Client: The site I'm looking at on TsaE, a bacterial tRNA threonylcarbamoyladenosine biosynthesis protein, includes an isoleucine at the very tip of the chain. My binder is a 75-residue helical minibinder.

Target: MILVLTSLEATAALAQAFAACVADSPALPPVLLHGQLGAGKTTFIRELVQNLPGSENAEVSSPSFNILNLYPTTPPVGHFDLYRTEGRGFDPDLEETLFAPDHFCLLEWAEFLPKDSMPDSHIDMFWTAEAEARTVQITAHGPEAQAFLDCLEKAASI

Starting binder: SSIVIFVLKYLLSKYRNDPAMFKRKVAEFIDYLPEREAAAFLLEYVKRVVEEGKIGMTLDDVEELVRHAEEKFSQ

Modelled complex:
């Protein structure tokens, strides 16, 4: 699915649709966010987390130095920023959270995720900023991710 | 692929109890739409929501939004 986001409301609307599908999904594929700084990834993550139960106890910000922020929502959110991991192996503690079945994981700078650490089922979001718009391409890999994408596509229909 | 339905559902969830703001936000969103067909599709859904009583707007308000879209796409 390809979406053109021309306003902050459009980014918030997409995040709300994601949160609704998180609530309806028995399995939670990790979401890998690709794209340059300022493409809208962190804004999307903040809006998404704020739509989850328990968000009043979450201070959403880029993990940056910590690489991983945990938010006490339902489901719990693992928010990764892999920028500082370039050229290094993926830490086992990070892998434990990424593959935890009860966590909803959102990965910024997912192009730095090693191929042998790639979850079998995942959503990819490709964020591009051009002029005054953002383009997001959303793809699914594996059956749980495809079911999540089908939920989003259904929510985009009348 | 259109973001239109996501945005409309979002605006309705946020502004259900503020029809004046909902109308203003729909008009602002129309200004960001690249094509007349997307605006027509949005406004058919807005009209349905008004007719179903899901927001405290009138059909006159919907007609104002239709005219707003016509002005945007007529140059």

Consultant: That is target Ile158, which meets binder Ile5, Phe41 and Tyr45. Nearby, the binder's first helix lies across an alanine-rich helical surface. Every effect on binding I describe, like every structure, is computed rather than measured.

Client: What happens in the first trial, with the binder swap Phe6Arg?

Consultant: Predicted affinity decreases sharply. Phe6, in helix 1, sits among target Met1, Leu3, Ala13, Leu14, Ala17, Ala155 and Ala156. Arginine yields no reliable bound arrangement, probably because burying a charge in this nonpolar pocket is costly.

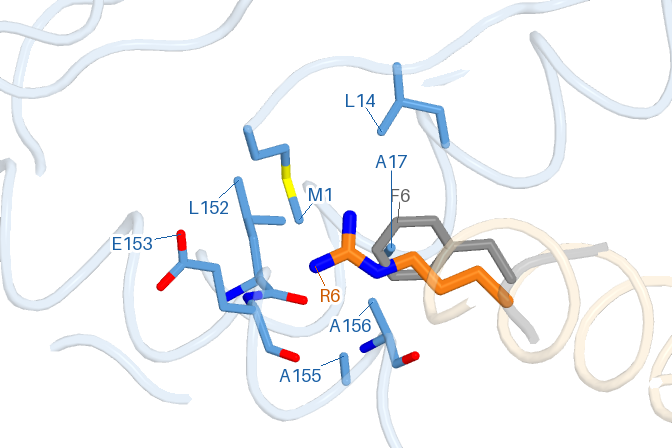
Phe6Arg overlaid on the earlier pose, with the old side chain gray, the new one orange, and target residues including Leu14, Ala17 and Ala155 blue. These views use one predicted model apiece and draw its polar contacts as dashes; only those that persist from model to model count as bonds in the text.

Client: And Tyr10His + Arg48Ala?

Consultant: The pair is computed to be strongly unfavorable. Tyr10 in helix 1 covers target Glu9, Ala12, Ala13 and Gln16, while Arg48 in helix 3 only grazes target Ile158. With both replaced, the binder's placement is uncertain, and neither swap can be singled out.

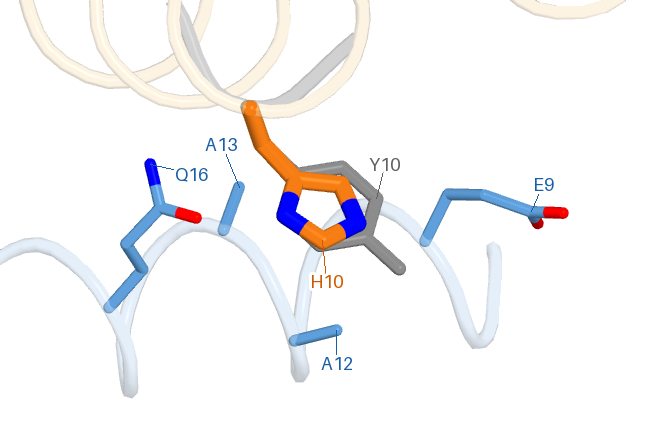
Tyr10His overlaid on the earlier pose, beside target Glu9, Ala12, Ala13 and Gln16.

Client: What about Phe6Tyr?

Consultant: Predicted affinity is far lower, with no convincing complex. Tyrosine adds only a hydroxyl, so the pocket around target Leu14 and Ala17 may lack either room or a hydrogen-bond partner for it.

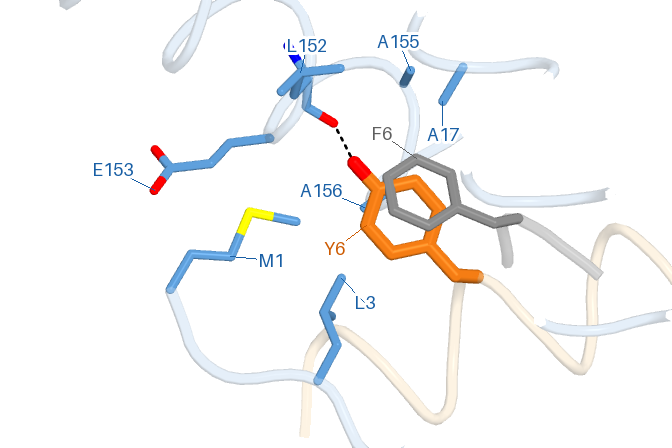
Phe6Tyr among target Met1, Leu3, Ala17 and Ala155.

Client: How does Tyr10Ile fare?

Consultant: Computed binding goes down steeply, and the binder has no settled position. A short, branched side chain probably cannot replace the ring's broad cover between target Glu9 and Gln16.

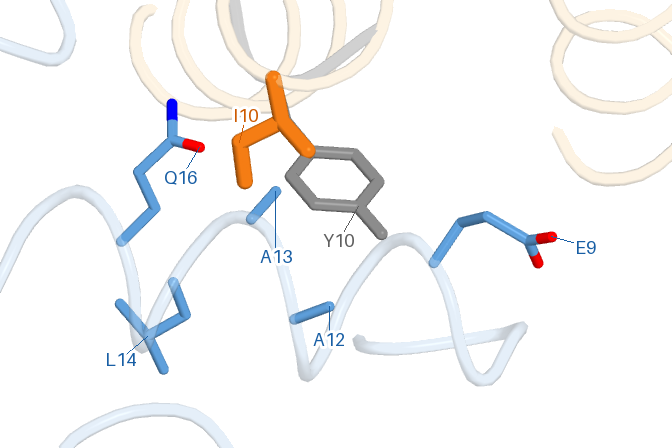
Tyr10Ile overlaid on the earlier pose, near target Glu9, Ala13 and Gln16.

Client: And Tyr45Asn?

Consultant: Predicted affinity increases, making this the current lead. Both side chains rest against target Ile158 from helix 3, so the contacts don't explain the gain. A large ring appears unnecessary here.

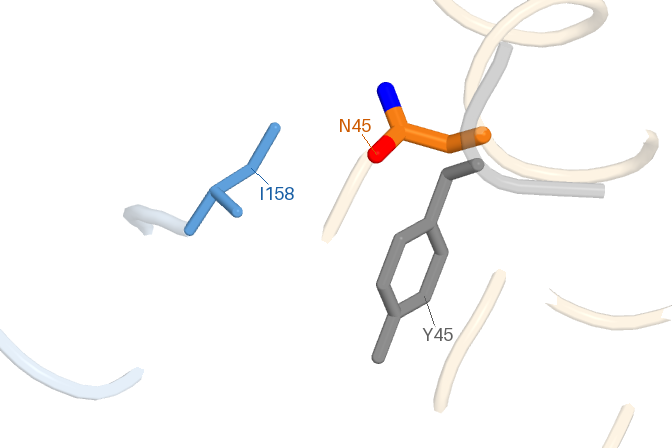
Tyr45Asn beside target Ile158.

Client: With Asn45 kept, what does Phe6Trp + Tyr32His do?

Consultant: It is predicted to be highly deleterious, leaving no dependable pose. Tyr32 in helix 2 lies against target Thr6 and Ser7, with a backbone hydrogen bond to Thr6. Histidine might disturb that, or tryptophan might overfill Phe6's pocket; this trial cannot separate them.

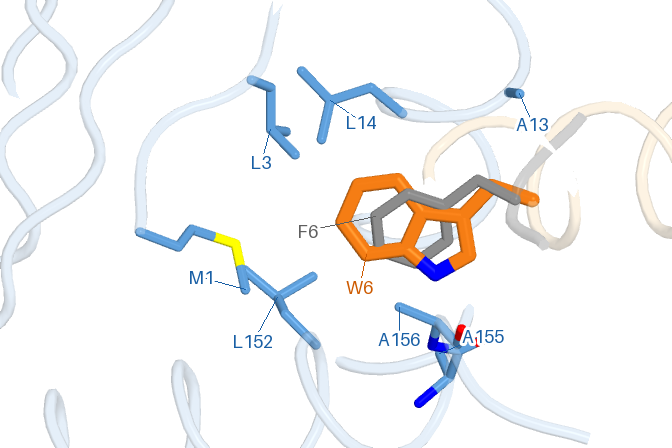
Phe6Trp among target Met1, Leu3, Leu14 and Ala155.

Client: What about Arg48Ser?

Consultant: Predicted affinity decreases greatly. Arg48 only brushes target Ile158, yet the serine variant cannot be placed with confidence. The contacts don't account for this, though arginine might support the binder's own helix or charge balance.

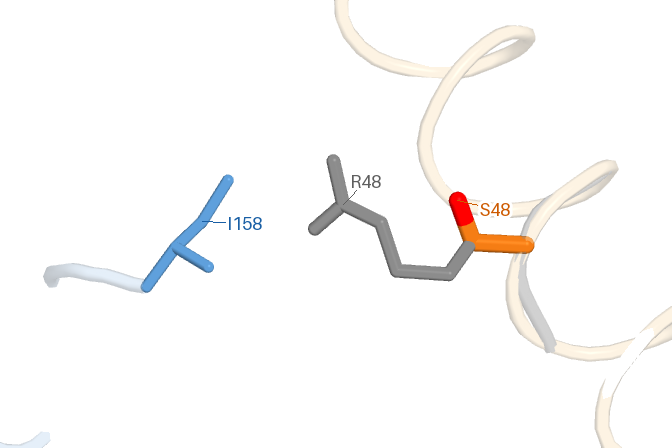
Arg48Ser overlaid on the earlier pose, near target Ile158.

Client: And Phe29Tyr?

Consultant: Computed binding goes up, and Tyr29 joins the current lead. In helix 2, phenylalanine skims target Ser7, while tyrosine skims both Thr6 and Ser7. A hydroxyl may suit this polar loop, but such light contact is thin evidence.

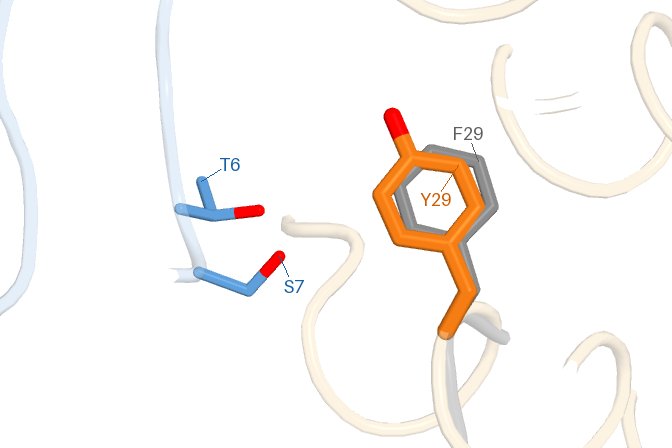
Phe29Tyr beside target Thr6 and Ser7.

Client: How does Ser13Arg + Tyr32Ser compare?

Consultant: It is computed to be favorable, and both swaps carry forward. In helix 1, Ser13's hydrogen bond to target Gln16 gives way to packing by the longer arginine. Ser32 loses the ring's contact with target Ser7 but still touches and hydrogen-bonds to Thr6. Either swap could supply the gain.

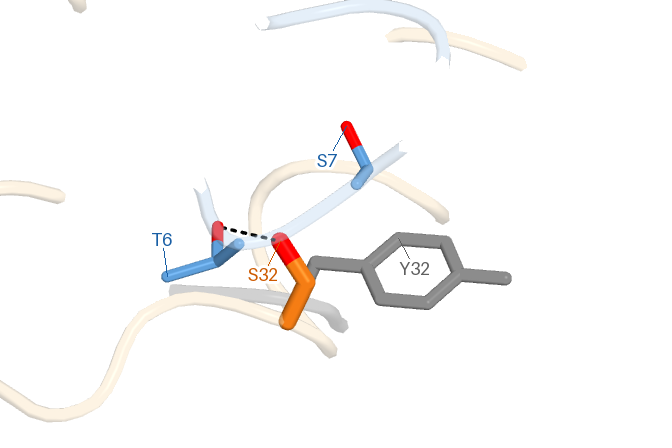
Tyr32Ser beside target Thr6 and Ser7.

Client: What does Tyr29Phe do in this setting?

Consultant: Predicted affinity is lower, so Tyr29 stays. Either ring makes only glancing contact with target Thr6 and Ser7, but binder Ile3 loses its packing against target Leu3. The hydroxyl may help indirectly, by influencing how the binder sits.

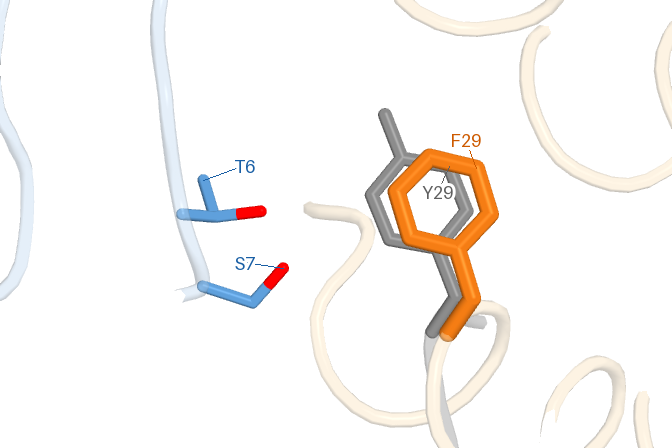
Tyr29Phe beside target Thr6 and Ser7.

Client: And Phe6Leu + Lys9Phe?

Consultant: Computed binding goes down, and the pair is dropped. Leu6 keeps target Leu14, Ala17, Ala155 and Ala156 but loses Ala13. Lys9 hydrogen-bonds to the backbone of target Ala155 and Ser157 and leans on Ile158, whereas Phe9 cannot donate those bonds and hardly reaches the surface. Binder Ser2 gains contact with target Ala156, but binder Ile5 loses target Ser157, and binder Leu8 and Asn45 lose Ile158. The hold on the target's tail seems looser, though this trial alone cannot say which swap is responsible.

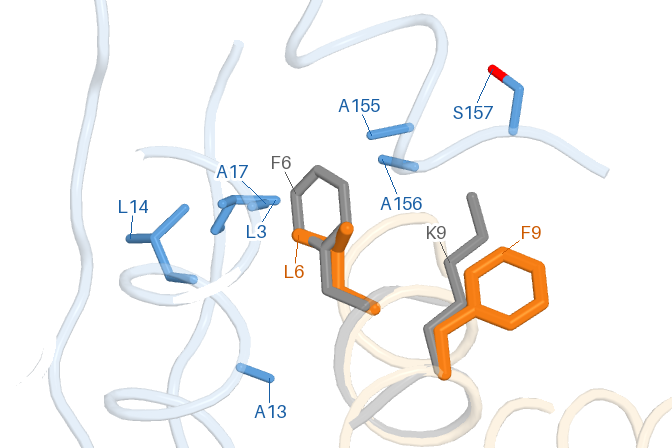
Phe6Leu + Lys9Phe with target Leu14, Ala17, Ala155 and Ser157.

Client: What about Arg13Lys?

Consultant: The swap is predicted to be about neutral, and Arg13 stays. Lysine keeps the positive charge but trades packing against target Gln16 for faint contact with Gln16 and Asn51. Binder Asn45 also slips off target Ile158, apparently at little cost.

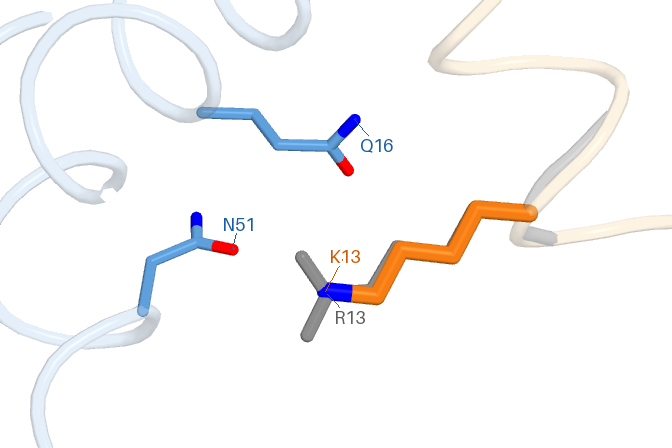
Arg13Lys near target Gln16 and Asn51.

Client: And Leu8Asn?

Consultant: Predicted affinity is much lower. Leu8 in helix 1 presses against target Ile158, and with asparagine no trustworthy pose emerges. A polar residue less suited to helices could weaken both that nonpolar contact and the binder's fold.

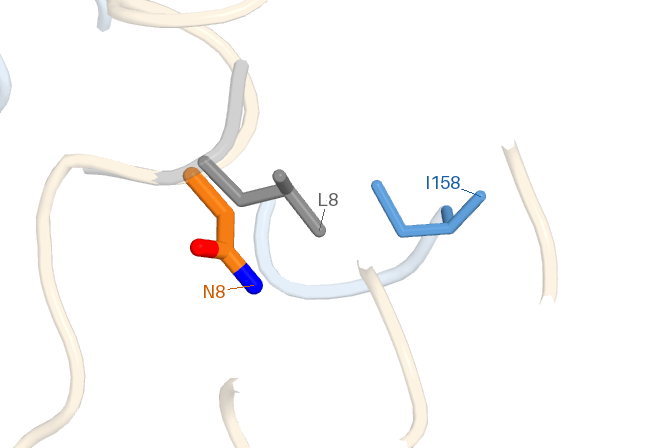
Leu8Asn overlaid on the earlier pose, near target Ile158.

Client: What does Phe6Leu do alone?

Consultant: It is predicted to be beneficial and enters the current lead. Leucine again gives up target Ala13 while holding Leu14, Ala17, Ala155 and Ala156. Binder Ser2 gains a backbone-to-backbone hydrogen bond with target Ala156, and binder Phe41 meets target Ile158 as Leu8 and Lys9 leave it. A smaller nonpolar side chain may let the helix settle better. This also points to Lys9Phe as the liability in the earlier pair.

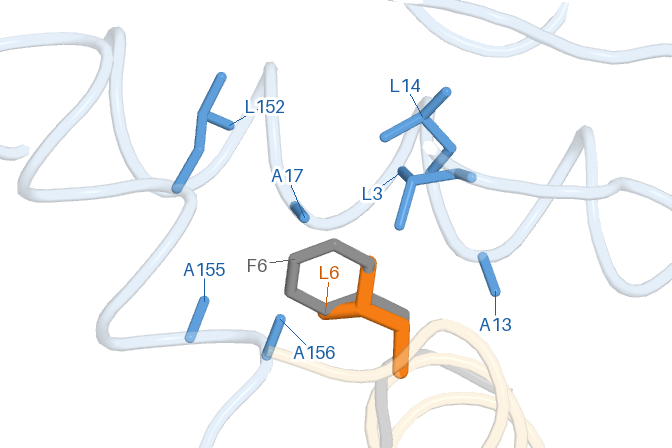
Phe6Leu among target Leu14, Ala17, Ala155 and Ala156.

Client: How about Arg13Asn?

Consultant: Predicted affinity is essentially unchanged, so the current lead stands. Asparagine keeps the hydrogen bond that Arg13 now makes to target Gln16 but loses the packing, suggesting that neither length nor charge matters much here.

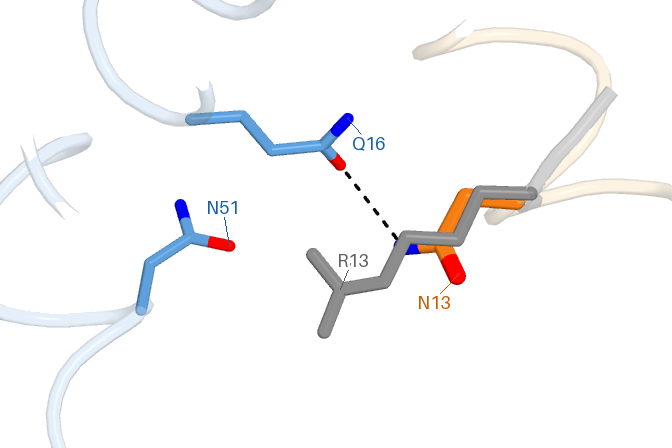
Arg13Asn near target Gln16 and Asn51.

Client: And Asn45Ile?

Consultant: That is computed to be very unfavorable. Asn45 lightly touches target Ile158, while isoleucine finds no lasting target contact. Binder Ser2 loses its bond to target Ala156, and binder Arg13 lets go of target Gln16. These distant losses suggest a shift in how the whole binder sits.

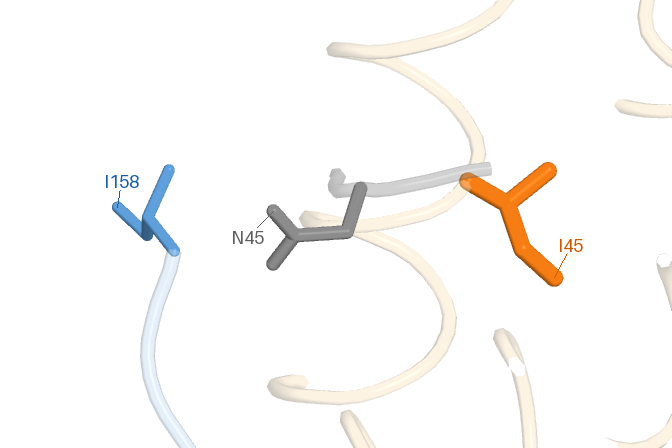
Asn45Ile near target Ile158.

Client: Which design ranks highest overall?

Consultant: The one carrying Phe6Leu + Ser13Arg + Phe29Tyr + Tyr32Ser + Tyr45Asn. Its predicted affinity is far higher than the starting binder's, and its interface is modelled with confidence.

Sequence: SSIVILVLKYLLRKYRNDPAMFKRKVAEYIDSLPEREAAAFLLENVKRVVEEGKIGMTLDDVEELVRHAEEKFSQ

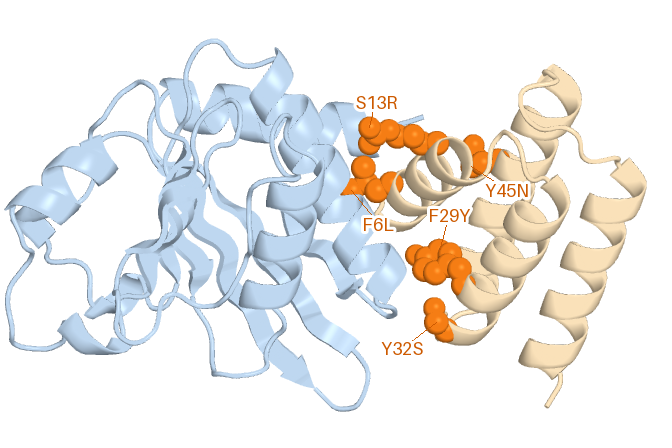
The whole final complex, with the target pale blue, the binder pale orange, and side chains that differ from the start as orange spheres.

Client: So what does this target want from a binder?

Consultant: The predictions favor an interface carried by helix 1. Binder Ile3, Leu6 and Val7 cover the nonpolar surface, with leucine preferred to phenylalanine at position 6. Tyr10 supplies a broad ring, and Lys9 donates hydrogen bonds to the backbone of the target's tail. Binder Ser2 bonds to target Ala156, while binder Ile5 and Phe41 hold target Ile158.

At the edges they favor polar groups: binder Lys25 pairs with target Glu9, binder Ser32 bonds to target Thr6, and arginine, lysine or asparagine serve similarly at position 13. Binder Tyr29, Asn45 and Arg48 are preferred despite little direct contact.

They argue against arginine or tyrosine at position 6, asparagine at 8, phenylalanine at 9, isoleucine at 10 or 45, and serine at 48. Tryptophan at 6, histidine at 10 or 32 and alanine at 48 are suspect, but appear only in paired swaps.